User: The target is a probable glutathione S-transferase from a flowering plant (Pentapetalae). What site does this 94-residue minibinder occupy?

Target: MGEVKLIGAWGSSMTWRVQMLLKMKGIEHEYVEEDLANKSPLLLQHNPVHKKVPVLLHNGKAIAESLVIIQYIEETWENGPSLLPKNPYDRAVARFWAKYFDETCLPAILKAIKTAGEEREKAKEEAIELLKFLDNEVKGKKFFGGDTIGLVDIALSFGAYWFDIILELVGLELITKDKLPNLCQWIDEFVNYSFVKENLPDRDRLTHVFKVMFPGSAAK

Starting binder: SRLYAAIARARNLGDPDVDAFLDAAEDVLRERHGTVSDADVAFFRDVMRNAFEYFLRNPGMTVDDLDDFVRYFIDDFEDGDSFDVFAQFMAKYS

The two are predicted to dock like this:
């Protein structure tokens, strides 16, 4: 199987995606904590294009981008648990929804967080409309992966946990039962699933660091 | 650089100038990303103000630490990775 190293950062949702798959498959690896405020020669050598975590080193060969890394892991360690279904169409659909969240939903949520007043209300409505497609996709399911977590569940973890904290701190009600009922139910299922719950970063510590960034709404 | 100088002024001379720091940081943002919206600039300046005020309260945080943070936050500004940079930075000093 060879030597596996993960270059990542504590609190990084994108690093967390890769860690979850490595843990799910029981892949032994060295974890290298990167200082994102002082990026090392190691990171810059192995991801010179984007200079970001996560980076997977497999026998000294670097793979960057969390969803690309996940695909590489699935192809390299084919046996055992998987985030991707066997059926090619189902695999394509899972990758579509993960891409949709990262490239469409995430920017829309960030826009709403970054704006205020009437501009925020418009950005919020746009984000809700985009999220309705994911709300419909998970309707009637425990997880996007069905009975077990899959790629889409792992990809949306940023929305389920990190954004849950940030949105509360900025006083922005985005994912609500009246507008996105199935996503609300899914968030509850996902964050309380034992494998997920045991491996999520400490909520109090993460909240503390985001309060430095967003202190105004946390005037308590 | 103007950014480094504003941070060094605060730490080494005990003469913080928040507006000078924010203006210098905004210049770096605009140089790196070209066209940025007024909303993006307003958000960026709010985050930088909070980071600078945190720096002032935490003497263990060096001039290089804040300068590096600002530059890497700017590099990742247009996507969600800037939140990861901020979160890890604050976790280091909290």
């Amino acid at each position: 199987m060879g030597e596996v190293k993960l270059i990542g950062a504590w609190g990084s949702s994108m690093t967390w995606r890769v860690q979850m798959l490595l843990k799910m498959k029981g892949i032994e690896h060295e974890y290298v904590e990167e200082d994102l405020a002082n990026k090392s020669p190691l990171l810059l050598q192995h991801n010179p294009v984007h200079k970001k975590v996560p980076v997977l080193l497999h026998n000294g060969k670097a793979i960057a981008e969390s969803l690309v890394i996940i695909q590489y892991i699935e192809e390299t360690w084919e046996n055992g648990p998987s985030l991707l279904p066997k059926n090619p169409y189902d695999r394509a659909v899972a990758r579509f929804w993960a891409k949709y969240f990262d490239e469409t939903c995430l920017p829309a949520i960030l826009k709403a967080i970054k704006t205020a007043g009437e501009e925020r209300e418009k950005a919020k409505e746009e984000a809700i409309e985009l999220l309705k497609f994911l709300d419909n996709e998970v309707k009637g399911k425990k997880f996007f992966g069905g009975d077990t977590i899959g790629l889409v569940d792992i990809a949306l973890s940023f929305g389920a946990y990190w954004f849950d904290i940030i949105l509360e701190l900025v006083g922005l009600e985005l994912i609500t039962k009246d507008k996105l009922p199935n996503l609300c139910q899914w968030i509850d299922e996902f964050v309380n699933y034992s494998f997920v719950k045991e491996n999520l970063p400490d909520r109090d510590r993460l909240t503390h660091v985001f309060k430095v960034m967003f202190p105004g709404s946390a005037a308590k | 650089s103007r950014l480094y100088a504003a941070i060094a002024r605060a730490r080494n001379l005990g003469d913080p100038d928040v507006d000078a720091f924010l203006d210098a940081a905004e210049d770096v943002l605009r140089e790196r990303h070209g066209t940025v919206s007024d909303a993006d600039v307003a958000f960026f300046r709010d985050v930088m103000r909070n980071a600078f005020e945190y720096f002032l309260r935490n003497p263990g945080m060096t001039v290089d630490d804040l300068d590096d943070f600002v530059r890497y936050f700017i590099d990742d500004f247009e996507d969600g990775d800037s939140f990861d940079v901020f979160a890890q930075f604050m976790a280091k000093y909290s």

Model: The site combines target loops around W10, L36 and K52 with helical surfaces around L110 and M213. The binder faces it with helices 3, 4 and 5. All structures and shifts in binding here are predictions, not measurements.

User: Each change goes onto the best design so far. What does Y54F do?

Model: Binder Y54, in helix 3, rests against target V212. The design scores above the start, so the change is kept. Phenylalanine holds the same contact, suggesting that this nonpolar spot suits a ring without a hydroxyl.

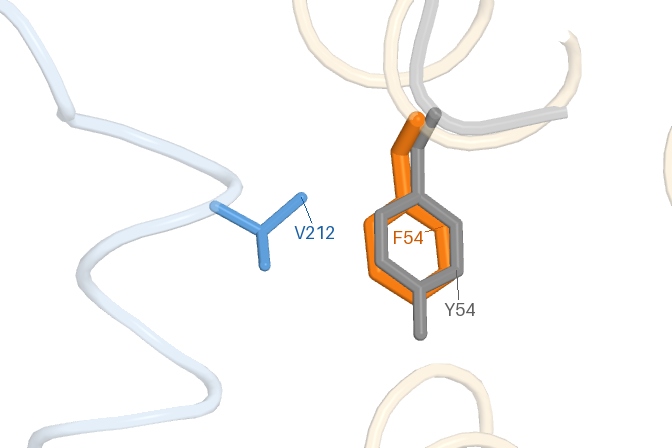
Y54F beside target V212, with the old side chain gray, the new one orange and target residues blue. Each close-up shows one of several predicted models, with close polar atoms joined by dashes; the text counts only contacts that most of the models share.

User: What about F83R?

Model: Binder F83, in helix 5, nestles among target L110, I113, F163, I166 and M213. Arginine ranks far worse. It cannot be placed reliably, but burying a charge in this hydrophobic pocket is probably costly.

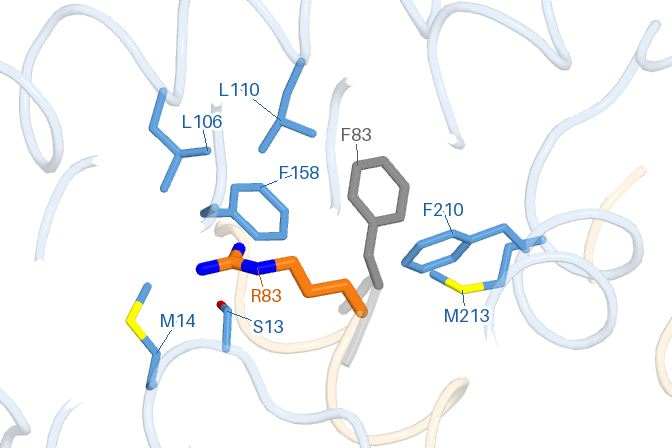
F83R with target residues including L110, F210 and M213.

User: And D65F?

Model: Binder D65, in helix 4, has no consistent target contact. The score is about level, so aspartate stays. Phenylalanine reaches target A37, while contacts elsewhere are both gained and lost, perhaps cancelling out.

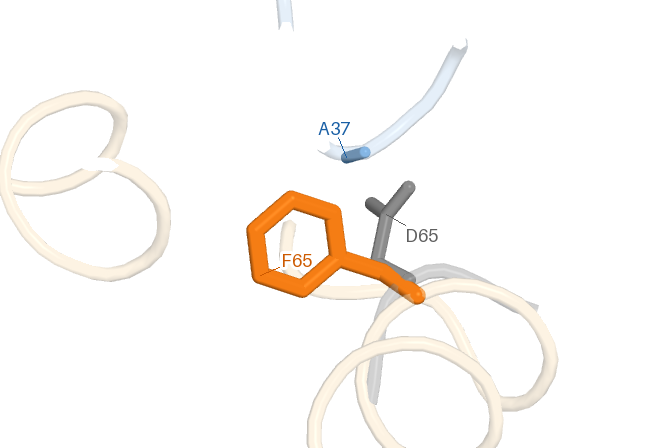
D65F beside target A37.

User: How does F89Y fare?

Model: Binder F89, in helix 5, lies against target A37. The predicted effect is negative. Tyrosine touches the same residue, so the contacts do not explain the drop.

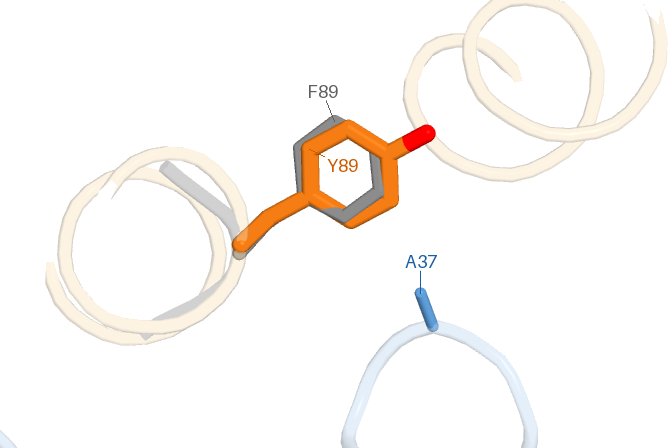
F89Y beside target A37.

User: What happens with F43W?

Model: Binder F43, in helix 3, leans on target K114 and F214. The design ranks about the same and is not adopted. Tryptophan adds target M213, but binder F83 loses target F163, so the larger ring may merely redistribute the packing.

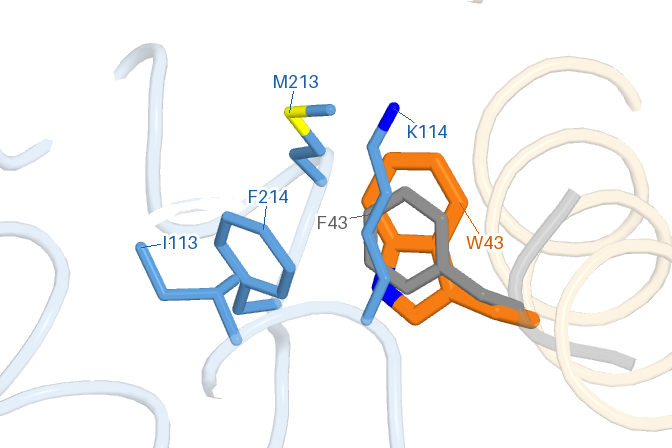
F43W with target I113, K114, M213 and F214.

User: And D79Q?

Model: Binder D79, in the loop before helix 5, forms a salt bridge with target K52. Glutamine is inferior by the score. It offers the lysine only a neutral hydrogen bond, and binder F83 loses part of its pocket contact. The charge pair may help seat this region.

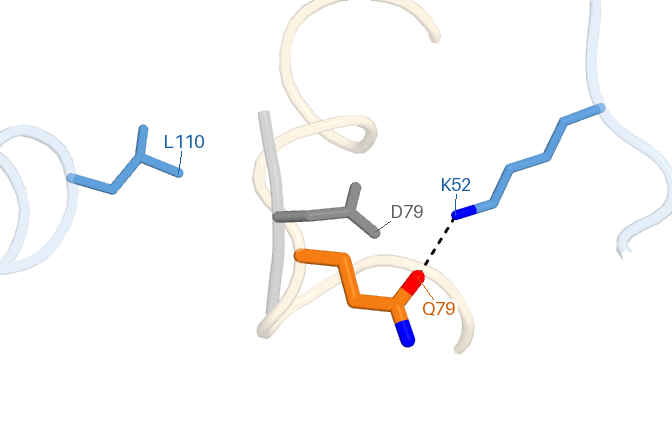
D79Q with target K52 and L110.

User: What does Q88T do?

Model: Binder Q88, in helix 5, touches target A9 and L36 and hydrogen-bonds to E33 and the backbone of E34 and L36. The predicted effect is neutral, and glutamine stays. Threonine keeps the packing without those bonds. A new hydrogen bond from the backbone of binder A91 to target R205 may compensate.

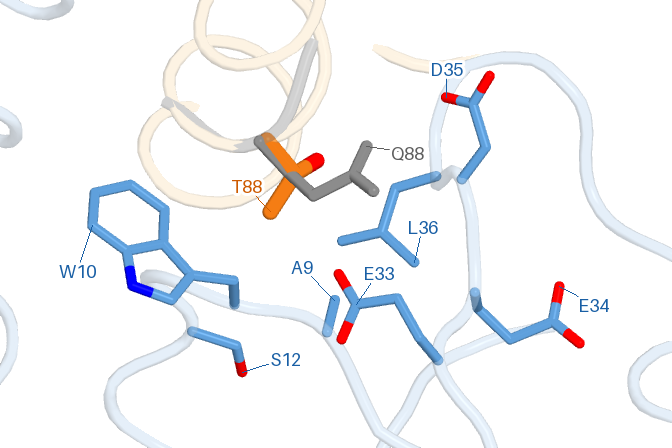
Q88T with target residues including A9, E33, E34 and L36.

User: How about F89T?

Model: Binder F89 still has its ring against target A37. Threonine scores far above the best design so far and is carried forward. It only grazes A37, while binder Y72 gains target N38 and binder S94 hydrogen-bonds to target H208. Since tyrosine ranks worse here, shedding the bulky ring plausibly lets the surrounding interface settle.

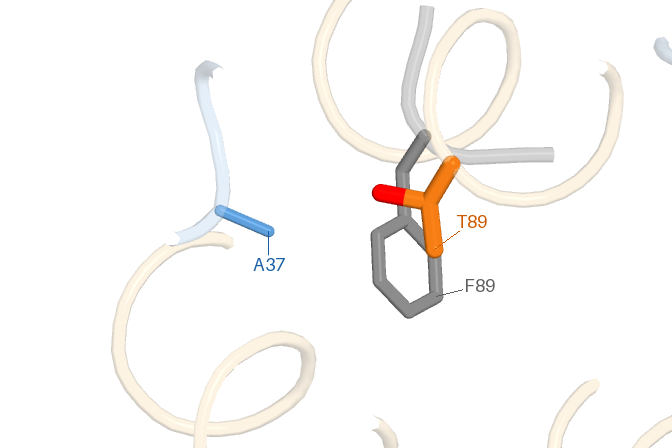
F89T beside target A37.

User: And Y72A?

Model: Binder Y72, in helix 4, spreads across target L36, A37, N38 and K39. Alanine ranks better, making Y54F+F89T+Y72A the best design so far. It touches only A37. This target loop may prefer room to extensive contact with a large side chain.

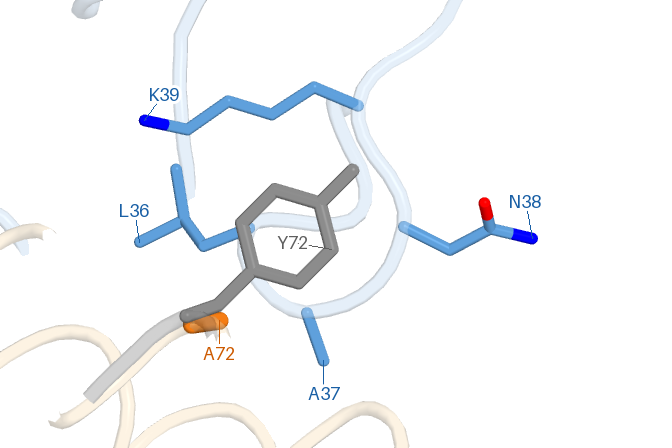
Y72A with target L36, A37, N38 and K39.

User: What happens with Q88R?

Model: Binder Q88 hydrogen-bonds to target E33 and the backbone of E34 and L36. Arginine scores below the best design so far. It forms a salt bridge with E33 and keeps the E34 bond, but the L36 bond disappears, as does binder V85's contact with that leucine. Its length probably fits poorly despite the complementary charge.

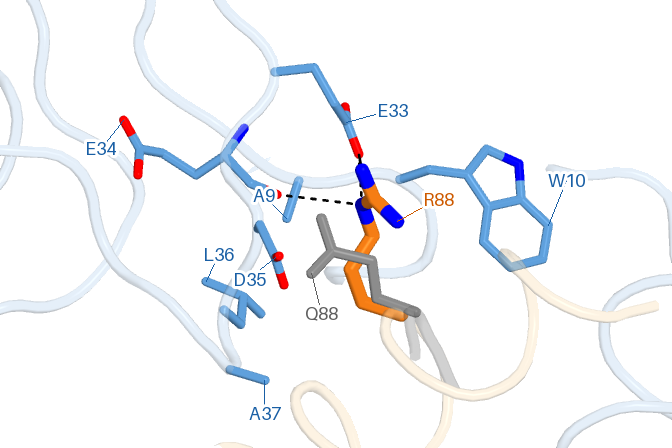
Q88R with target residues including A9, E33, E34 and L36.

User: And K92R?

Model: Binder K92, in helix 5, pairs with the charge of target D35. The ranking is essentially unchanged, so lysine remains. Arginine makes the same salt bridge, suggesting that either positive side chain serves.

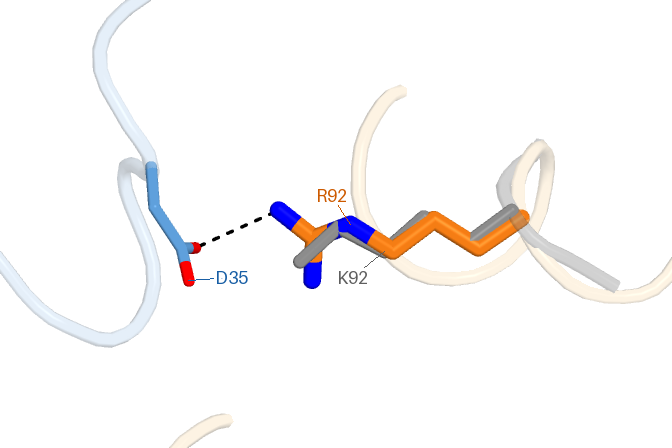
K92R beside target D35.

User: How does Q88F fare?

Model: The amide of binder Q88 bonds to target E33, E34 and L36. The predicted effect is strongly negative. Phenylalanine instead presses against target W10, G11, S12 and L36, while binder F83 loses target F210 and binder V85 loses target L36. The ring likely leaves polar groups unpartnered and disturbs helix 5.

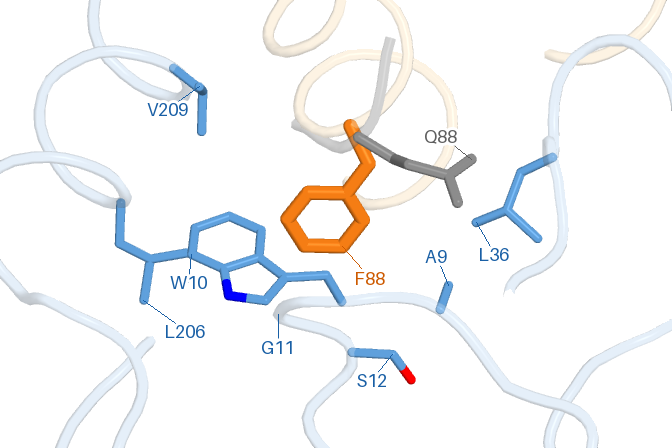
Q88F with target residues including W10, G11, S12 and L36.

User: What about E53D?

Model: Binder E53, in helix 3, makes no lasting contact with the target. The design scores about the same and is set aside. Aspartate makes none either, which probably explains the indifference.

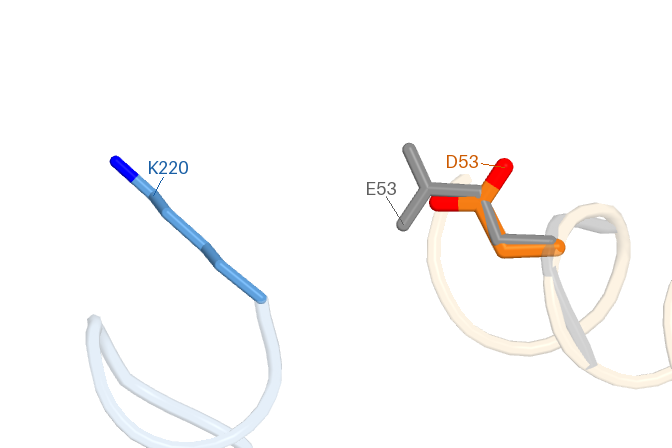
E53D with target K220.

User: And F54L?

Model: Binder F54 sits against target V212. By the score, leucine is inferior. It still meets V212, but the hydrogen bond between binder S94 and target H208 is lost. A flat ring may support this edge of the interface better than a branched chain.

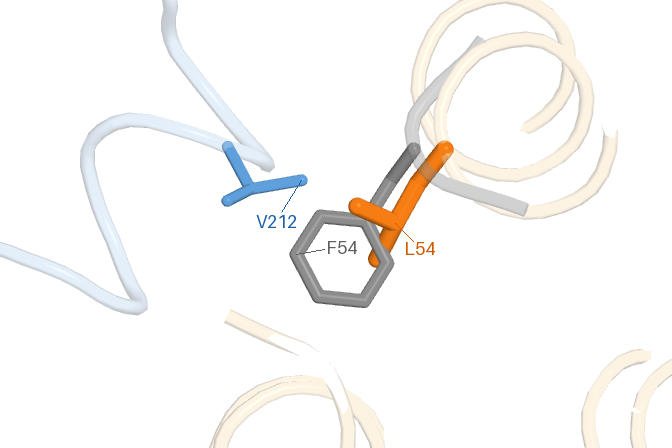
F54L beside target V212.

User: What does A39G do?

Model: Binder A39, in helix 3, lightly brushes target K114, T115 and E119. The predicted effect is negligible, and alanine stays. Glycine skims only K114, so the methyl group seems to contribute little.

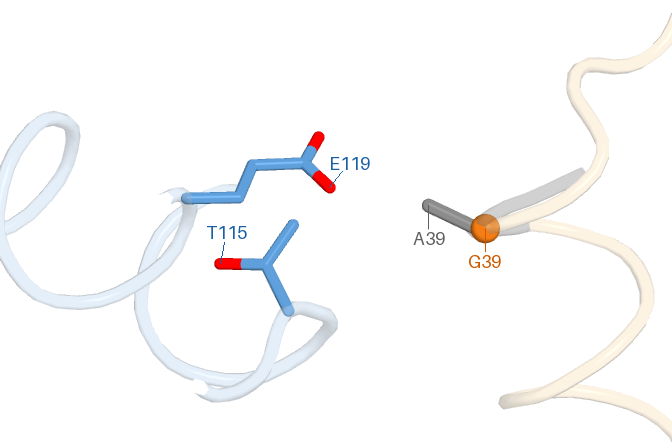
A39G with target T115 and E119.

User: How about Q88I?

Model: Binder Q88 holds its hydrogen bonds to target E33, E34 and L36. Isoleucine ranks far worse. It touches target A9, W10 and L36 with no hydrogen bonds, and binder F83 loses target F210. Similarly branched threonine is tolerated in an earlier design, so lost polarity is a likelier cause than branching.

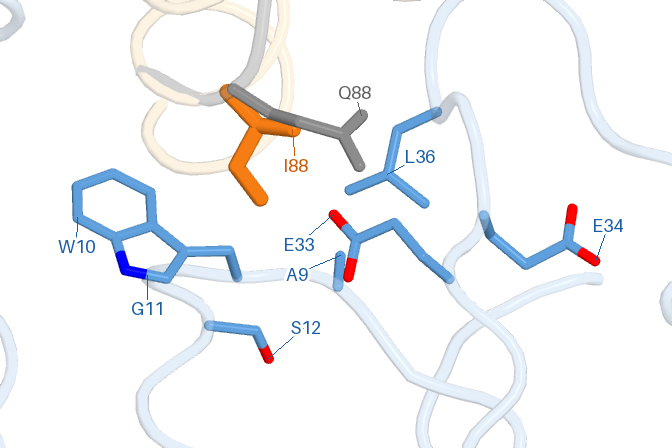
Q88I with target residues including A9, W10, E33 and L36.

User: And D68T?

Model: Binder D68, in helix 4, touches target A37. The two designs score about equally, so aspartate is retained. Threonine keeps that contact, which apparently needs no charge.

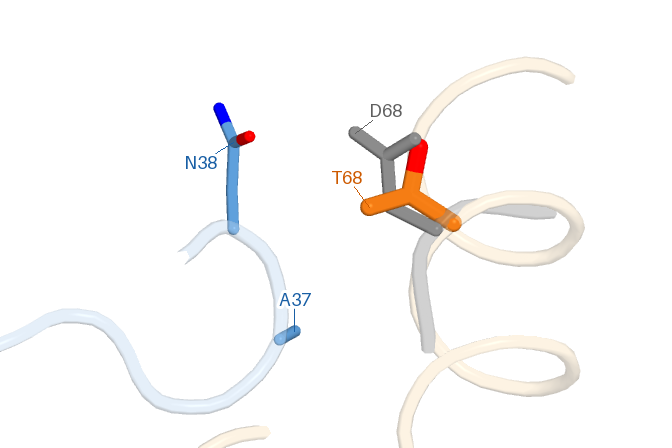
D68T with target A37 and N38.

User: What happens with A72L?

Model: Binder A72 meets target A37. Leucine scores far below the best design so far. It contacts target L36 and K39 instead, and binder D76 switches its salt bridge from target K39 to K52. Binder F83 and S94 also lose target F210 and H208, respectively. As with tyrosine, bulk here probably hinders a close fit.

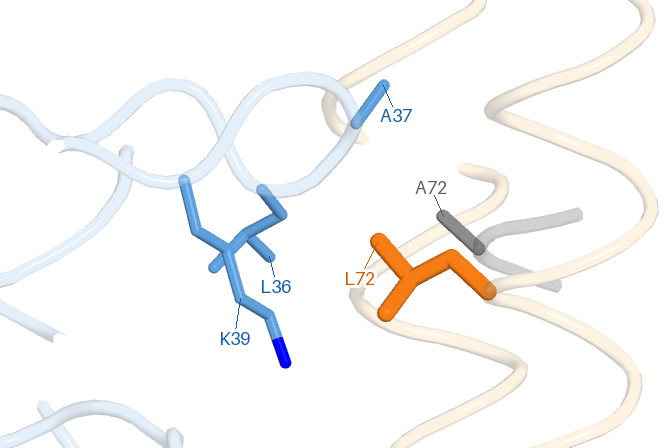
A72L with target L36, A37 and K39.

User: Which design is best overall?

Model: Y54F+Y72A+F89T, which ranks far better than the start and has a confidently predicted interface.

Its sequence: SRLYAAIARARNLGDPDVDAFLDAAEDVLRERHGTVSDADVAFFRDVMRNAFEFFLRNPGMTVDDLDDFVRAFIDDFEDGDSFDVFAQTMAKYS

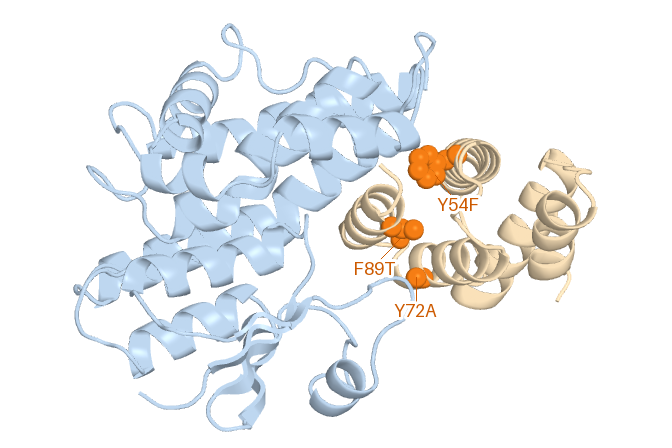
The whole final complex, with the target pale blue, the binder pale orange and the side chains that differ from the start as orange spheres.

User: What does this target want from a binder?

Model: The predictions favor a hydrophobic center, with binder F83 in the pocket formed by target L110, I113, I166, F210, M213 and F214. Binder F43, V47, F73, F86 and M90 cover the neighboring surface, though of these only F43 is varied. At binder position 54, against target V212, phenylalanine is preferred to tyrosine or leucine.

Around that center, they favor matched polar groups: a negative charge at binder position 79 for target K52, lysine or arginine at 92 for target D35, and glutamine at 88 for target E33 and the adjoining backbone, with threonine tolerated. Facing target A37, small side chains do best at two binder positions, alanine at 72 and threonine at 89.

For predicted binding, the choices to avoid are arginine at binder position 83, loss of the charge at 79, a hydrophobic residue or arginine at 88, and bulk at 72 or 89, even where a larger side chain touches more of the target.